Scientist: The target is a probable molybdenum cofactor guanylyltransferase from Planctomycetota, and the binder is a nanobody, with each chain numbered sequentially.

Target: MAPPRSLALRVGAVVLCGGRSSRMGTSKALLPVGREVMLQRVCRVLAPLVHTITVVAAEGQELPDLSNEWLSTTTSRPLSCMSREMLAGDEPFIRVVRDPVECRGPLAGLAVGLADLLGEVDCVYVSACDTPLLRPEFVAAMIDSLEGAEIAVPFDGQFHHPLAAVYRISVLPRIEELLAADRLRPVYLFEKCRTREIPVADLRRVDASLDSLCNANTPEEYASVLARLVGEETP

Starting nanobody: QVQLQESGGGLVEAGGSLRLSCLGSGLDFSFYVMGWFRQAPGKEREFVASITGFLRITNYADSVKGRFTISRDNAKNTVYLQMSSLKPEDTAVYYCAGRRYSGEEVWGQGTQVTVSS

Predicted structure:
Amino acid sequence: MAPPRSLALRVGAVVLCGGRSSRMGTSKALLPVGREVMLQRVCRVLAPLVHTITVVAAEGQELPDLSNEWLSTTTSRPLSCMSREMLAGDEPFIRVVRDPVECRGPLAGLAVGLADLLGEVDCVYVSACDTPLLRPEFVAAMIDSLEGAEIAVPFDGQFHHPLAAVYRISVLPRIEELLAADRLRPVYLFEKCRTREIPVADLRRVDASLDSLCNANTPEEYASVLARLVGEETP
Amino acid sequence: QVQLQESGGGLVEAGGSLRLSCLGSGLDFSFYVMGWFRQAPGKEREFVASITGFLRITNYADSVKGRFTISRDNAKNTVYLQMSSLKPEDTAVYYCAGRRYSGEEVWGQGTQVTVSS
């Protein structure tokens, strides 16, 4: 393999949105967070860091406006030249795919998202839709952490955070093998691939409070997130 | 808008040292993977070194490992290449480059390094 002639690496994002959240009583994707909804906030934070975004949703799931028009009116951070060209064209920067097989866990959703991006990106940052405090610095640090591995995943000594992790497109066949064998837990993928476990302590260098790992899974967690955002947005 | 400007090139004797600098304007350096490439006359451009934005993970071409060190100062939007134990085969135009995580690349105009025997 010849030495690289450029620093090129195409990074996409996959946002897994189709899970059930009976604890909240409503779809998390549509919960208000300031002037937007939860899914919109996650996508807005990711947009300047990636080539494209694929949202994986359940069949029939109601989704907010994710159009190029919406994105162009809400982003305050500079987008890459390529992202701006996509926003000016007819191709959607944020694409939606529907997972026809519900309730098979995050590996199934990930497989759907990776398949949509095959041939377009080298790797993806995978996010849940319920991390409204996601920081761009955290995402960039996770991408940096991939290096020569197939997966970079945060690890706190006990639990992995597979929906705050980076996956090379090339892991898709391994995911398909696991799904065929009814092995649905992400840890099975980490064992089959070259996986870098990134200590969360290292990630505090760019995200001291680990805000990016805060899920809004319960009404109490959601209320706490809203209280923090009001305090940060109100002088 | 986004611009990279190299400096620090020049003529140096074999075995000597030189420090290249690359100043960025119109960008937040922390969101870029930065690197150095070089092109000798009649040769294809080749990778020299890279350093990531936040965790500062470095990578080097085999031909320069142990002799060159890449570093960055994000507050100053500057990346450096400290070159030691220079050889005549290190003679080239050295280019600073950056890649935003979304894939956008930016290149400097290059600075000449000439190593005399």

Where is the site?

Colleague: It spans the target's N-terminal stretch and neighboring helices and loops. The structures, and whether each mutation helps or harms binding, are computed predictions that no measurement has confirmed.

Scientist: In CDR2, Gly53 only grazes the target's Asp144. What does G53K do?

Colleague: The predicted effect is negative. The mutant has no reliable pose, so contacts cannot explain it, though lysine may need more room than is available.

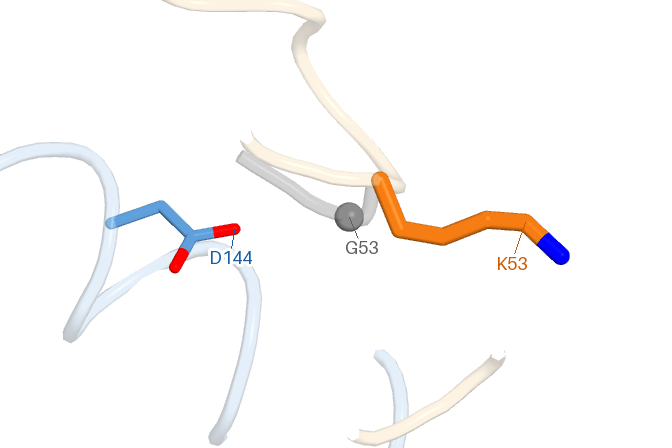
G53K near target Asp144, with the old side chain gray, the new one orange and target residues blue. Only one of the repeated predictions is pictured each time, with dashes for its possible hydrogen bonds; only those that persist from model to model count as bonds in the text.

Scientist: And I57V? Ile57 brushes the target's Asp144, Ser145 and Glu147.

Colleague: Predicted binding is essentially unchanged, so Ile57 stays. Valine rests on Glu147 while the binder's Leu55 picks up Asp144 and Ser145, perhaps offsetting contacts lost elsewhere.

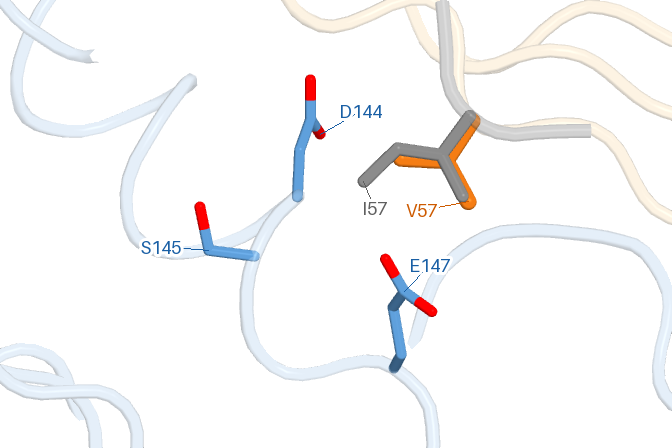
I57V with target Asp144, Ser145 and Glu147.

Scientist: In CDR3, Tyr101 lies against the target's Ala140, Ile143 and Asp144, hydrogen-bonding to the aspartate. What about Y101W?

Colleague: It has a negative predicted effect, and the mutant cannot be placed with confidence. Tryptophan is bulkier and lacks the hydroxyl; either could matter.

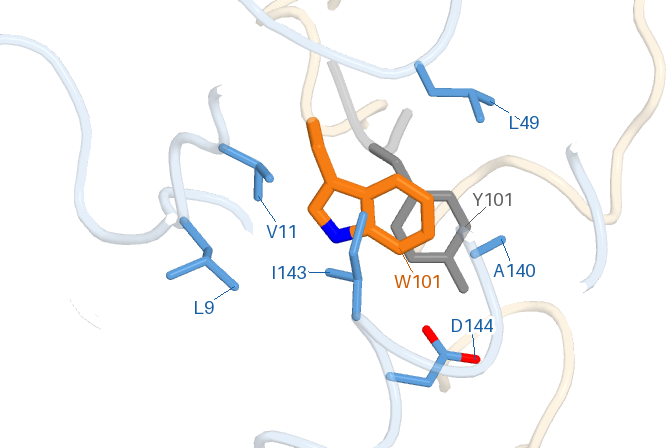
Y101W with target Ala140, Ile143 and Asp144.

Scientist: F54Y adds a hydroxyl to a CDR2 ring touching the target's Glu137, Ala140 and Val206. How does it fare?

Colleague: The prediction is negative. No dependable pose emerges, so a cost for burying the hydroxyl is only a guess.

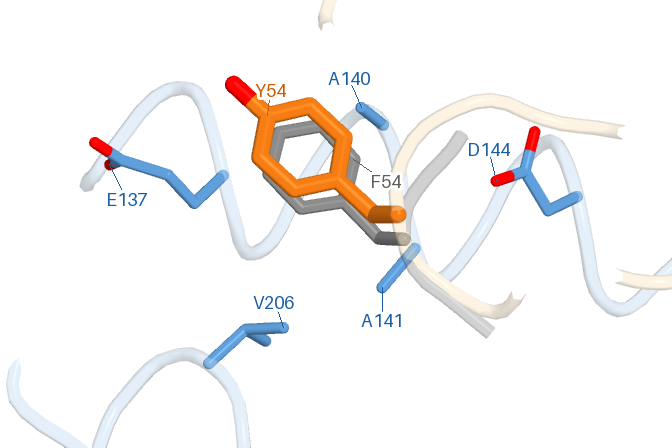
F54Y with target Glu137, Ala140 and Val206.

Scientist: Arg99 in CDR3 runs along the target's Leu7, Ala8 and Leu9, hydrogen-bonding to Leu7's backbone. What happens with R99I?

Colleague: The effect is predicted to be negative. Isoleucine keeps only the Leu7 and Ala8 packing. Its branched, nonpolar side chain may fit awkwardly beside this loop's backbone.

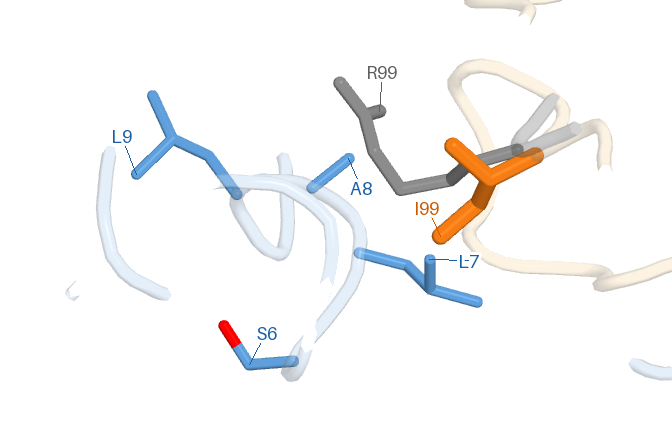
R99I with target Leu7, Ala8 and Leu9.

Scientist: And S102T in CDR3? Ser102 touches the target's Val50, hydrogen-bonds to Ser80 and pairs backbones with Leu49.

Colleague: The predicted effect is positive, and this mutant becomes the working design. Threonine retains only Val50, but the binder's Tyr101 gains a backbone hydrogen bond with target Val11, and binder Phe31 reaches target Ala140. The extra bulk may reseat CDR3, outweighing the hydrogen bonds lost.

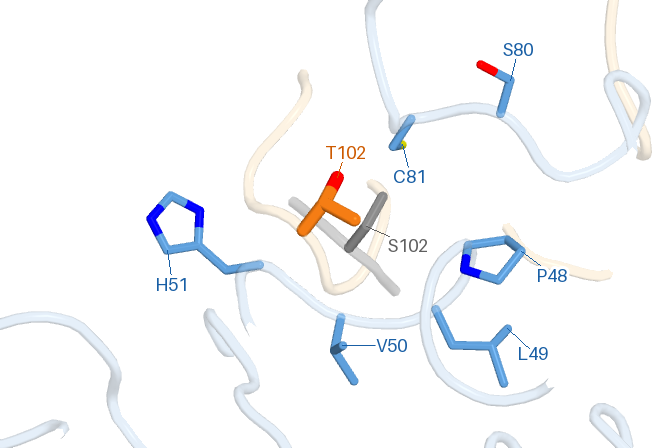
S102T with target Leu49, Val50 and Ser80.

Scientist: Glu105, also in CDR3, has no lasting contact with the target. What does E105Y give?

Colleague: A negative predicted effect. Tyrosine reaches the target's Pro3 and Leu7, and binder Asp28 gains a salt bridge with target Arg77, while binder Ile57 leaves target Asp144. These contacts don't readily explain the decline.

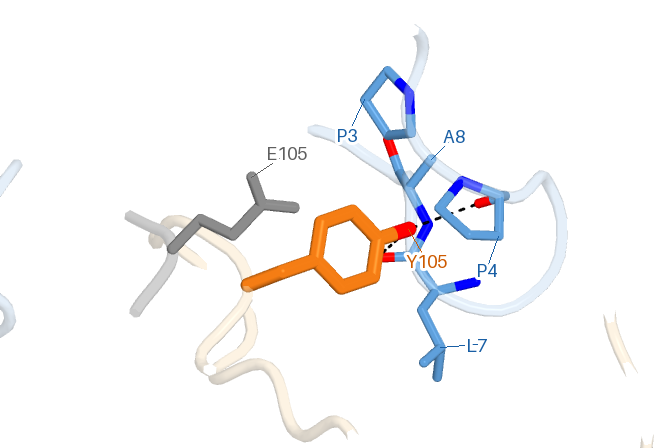
E105Y with target Pro3 and Leu7.

Scientist: Leu27 in CDR1 also lacks a stable partner on the target. What about L27W?

Colleague: Here the prediction is positive, making the working design L27W/S102T. Tryptophan just skims target Pro78, while the binder's Phe31 and Tyr101 gain packing against target Glu137 and Asp144, respectively. The benefit may be indirect, through loop positioning.

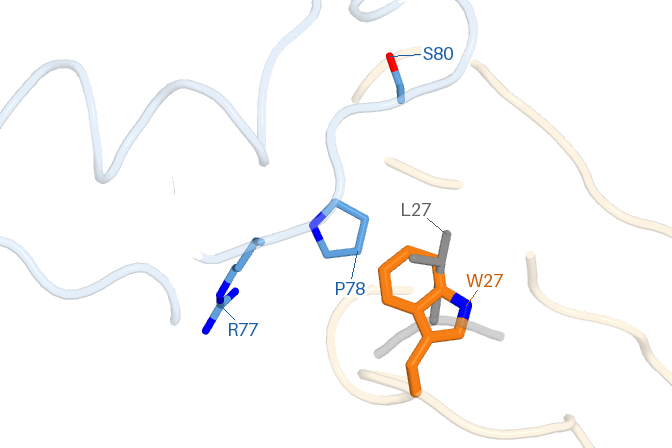
L27W with target Arg77, Pro78 and Ser80.

Scientist: Tyr101 now meets the target's Val11, Ala140, Ile143 and Asp144. What if Y101F removes its hydroxyl?

Colleague: The predicted effect is strongly negative. Phenylalanine keeps the other partners but loses both packing and hydrogen bonding with Asp144, suggesting that the hydroxyl's bond to this carboxylate is important.

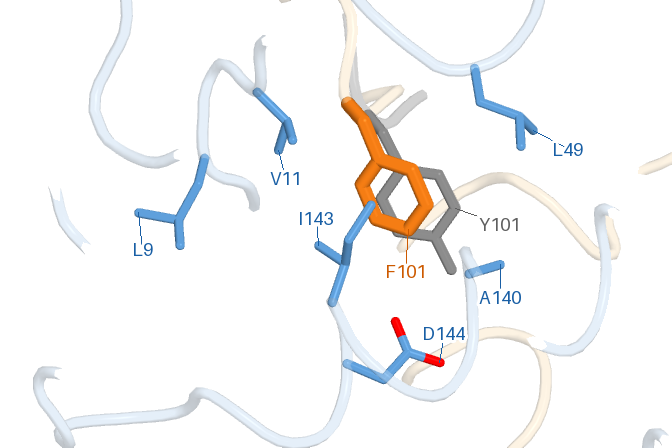
Y101F with target Val11, Ala140, Ile143 and Asp144.

Scientist: Leu55 in CDR2 rests on the target's Ala141. How does L55V compare?

Colleague: It comes out markedly negative in the prediction. Valine touches Ala141 and target Asp144, while the binder's Tyr101 loses its packing on that aspartate. Branching closer to the backbone may disturb this patch.

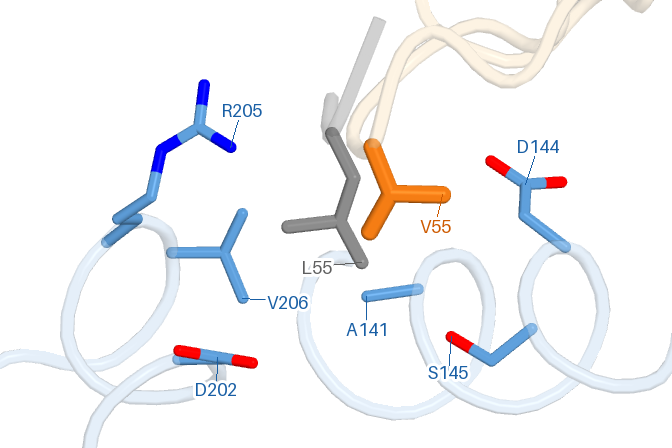
L55V with target Ala141 and Asp144.

Scientist: Thr102 sits against the target's Val50. What does reverting it with T102S do?

Colleague: The predicted effect is negative, although serine keeps Val50 and adds hydrogen bonds with target His51 and Ser80. Filling the space may matter more than those bonds.

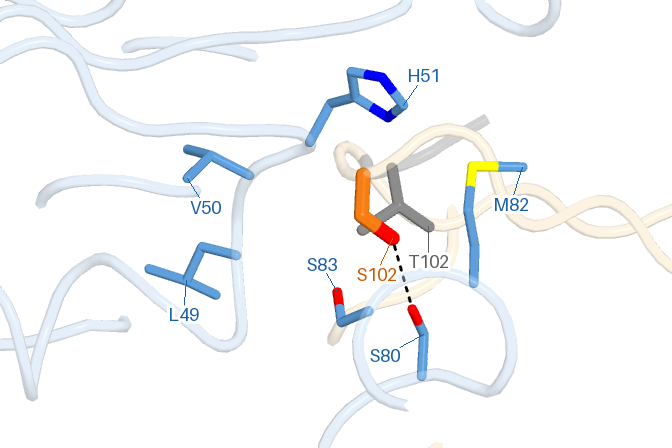
T102S with target Val50, His51 and Ser80.

Scientist: And R100T? In the working design, this CDR3 arginine lightly contacts the target's Leu9, Pro48, Leu79 and Ser80.

Colleague: A large negative effect is predicted. Threonine makes no persistent contact, and the binder's Tyr101 loses its backbone bond and packing with target Val11. The long arginine may help hold the loop in place.

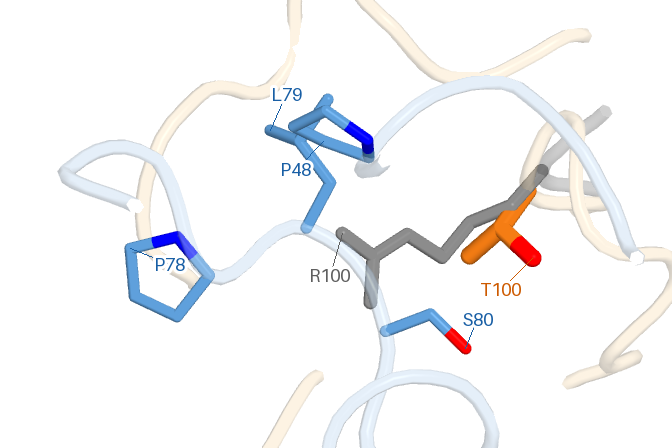
R100T with target Pro48, Leu79 and Ser80.

Scientist: Arg99 currently touches the target's Leu7 and Ala8 and bonds to Leu7's backbone. What about R99S?

Colleague: The predicted effect is strongly positive, and R99S joins the working design. Serine still touches both residues, without the bond. Binder Tyr101 trades packing on target Asp144 for Ala8 while keeping its hydrogen bonds, and binder Thr102 gains a backbone bond to target His51. A small side chain probably lets CDR3 settle closer, which isoleucine, tried in the starting design, may not allow.

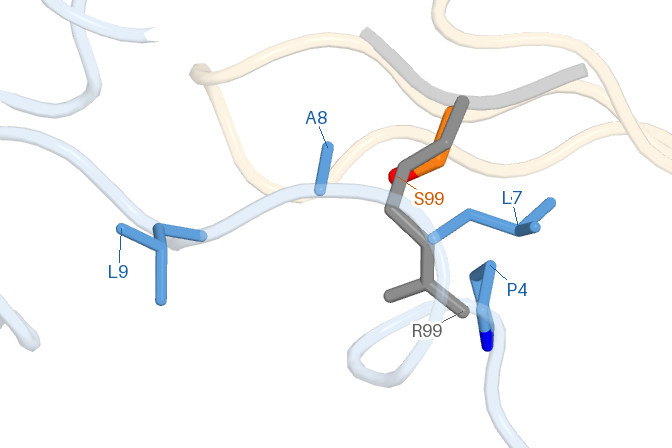
R99S with target Leu7, Ala8 and Leu9.

Scientist: Y101M replaces the tyrosine lodged among the target's Ala8, Val11, Ala140 and Ile143 and bonded to Asp144. What follows?

Colleague: The prediction is sharply negative. Methionine holds Val11, Ala140 and Ile143 but loses Ala8 and the Asp144 bond. As with phenylalanine, hydrophobic packing alone seems insufficient.

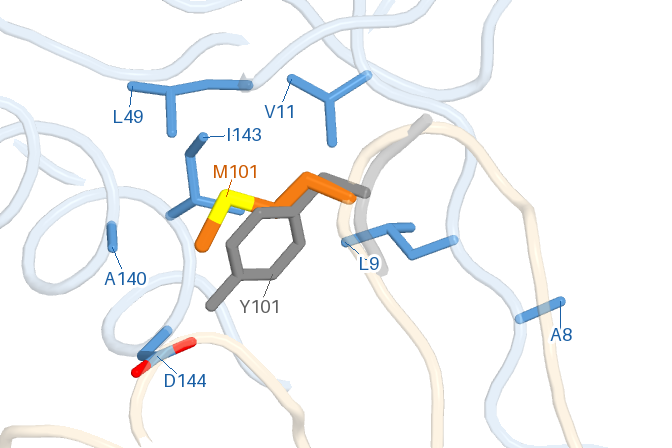
Y101M with target Ala8, Val11, Ala140, Ile143 and Asp144.

Scientist: Phe31 in CDR1 contacts the target's Leu49, Pro136, Glu137 and Ala140. What does F31W do?

Colleague: Its predicted effect is strongly negative. Tryptophan keeps the same partners, but the binder's Trp27 comes off target Pro78. The larger ring may crowd CDR1.

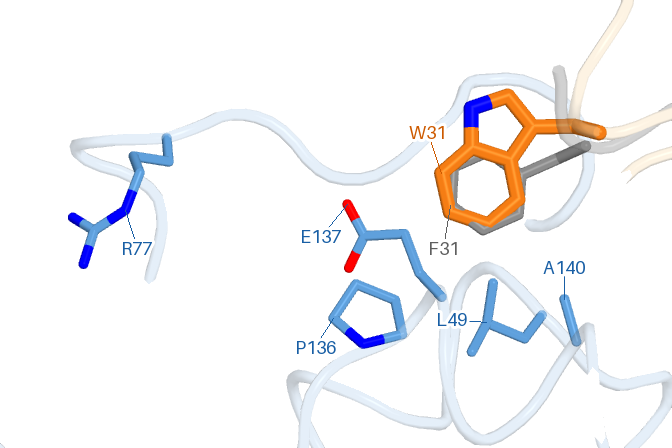
F31W with target Leu49, Pro136, Glu137 and Ala140.

Scientist: And T102N, where threonine touches the target's Val50 and has a backbone bond to His51?

Colleague: The predicted effect is neutral, so Thr102 stays. Asparagine preserves both contacts and adds a hydrogen bond to target Ser80. Both residues are somewhat larger than serine, which may be what suits this position.

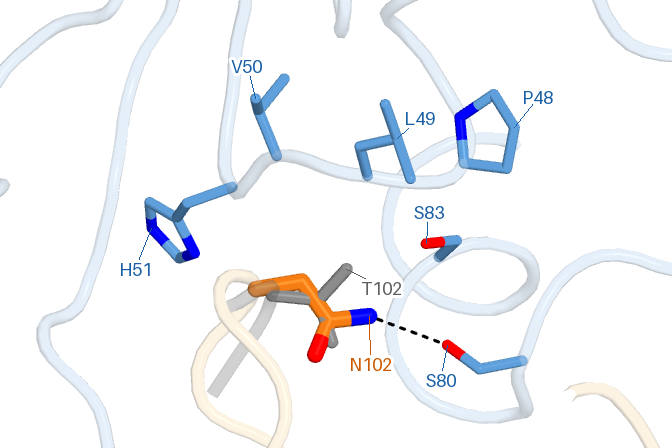
T102N with target Val50, His51 and Ser80.

Scientist: Phe54 still lies on the target's Glu137, Ala140 and Val206. How does F54Y fare in this working design?

Colleague: The prediction is strongly negative. Tyrosine adds target Ala141 and a backbone bond to Asp144, but the binder's Phe31 loses Glu137 and its Tyr101 loses Ala140. Accommodating the hydroxyl may displace those rings.

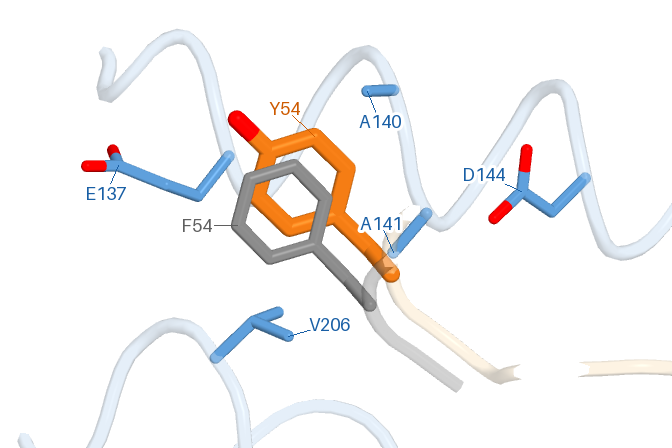
F54Y with target Glu137, Ala140, Ala141, Asp144 and Val206.

Scientist: Which design is best overall?

Colleague: L27W/R99S/S102T, with a confidently modelled interface and predicted binding far better than the start.

Its sequence: QVQLQESGGGLVEAGGSLRLSCLGSGWDFSFYVMGWFRQAPGKEREFVASITGFLRITNYADSVKGRFTISRDNAKNTVYLQMSSLKPEDTAVYYCAGSRYTGEEVWGQGTQVTVSS

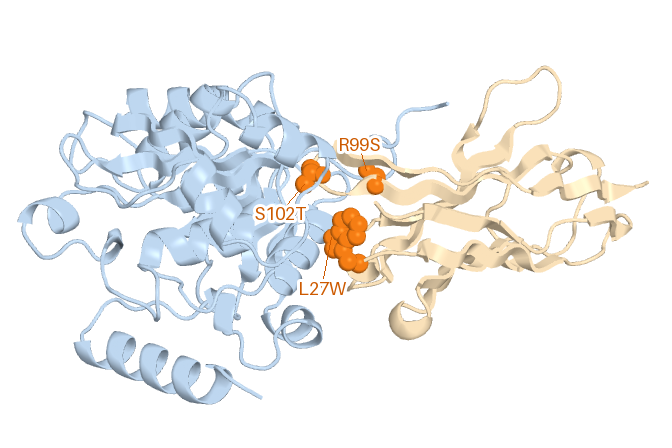
The final complex, with the target pale blue, the binder pale orange and side chains that differ from the start as orange spheres.

Scientist: What does this target want from a binder?

Colleague: The predictions favor tyrosine at binder position 101, packing among hydrophobic residues, pairing backbones with target Val11 and hydrogen-bonding to target Asp144. Around it, the binder's Phe31, Phe54 and Leu55 cover the helix carrying that aspartate. They also favor a small serine at 99 against the target's N-terminal stretch, arginine at 100, threonine or asparagine at 102, and tryptophan at 27 beside target Pro78.

They disfavor enlarging the rings at 31 and 54, replacing Tyr101, or introducing lysine at 53, valine at 55, isoleucine at 99, threonine at 100 or tyrosine at 105. Extra contacts alone are a poor guide, since a mutation can gain partners while its neighbors lose theirs.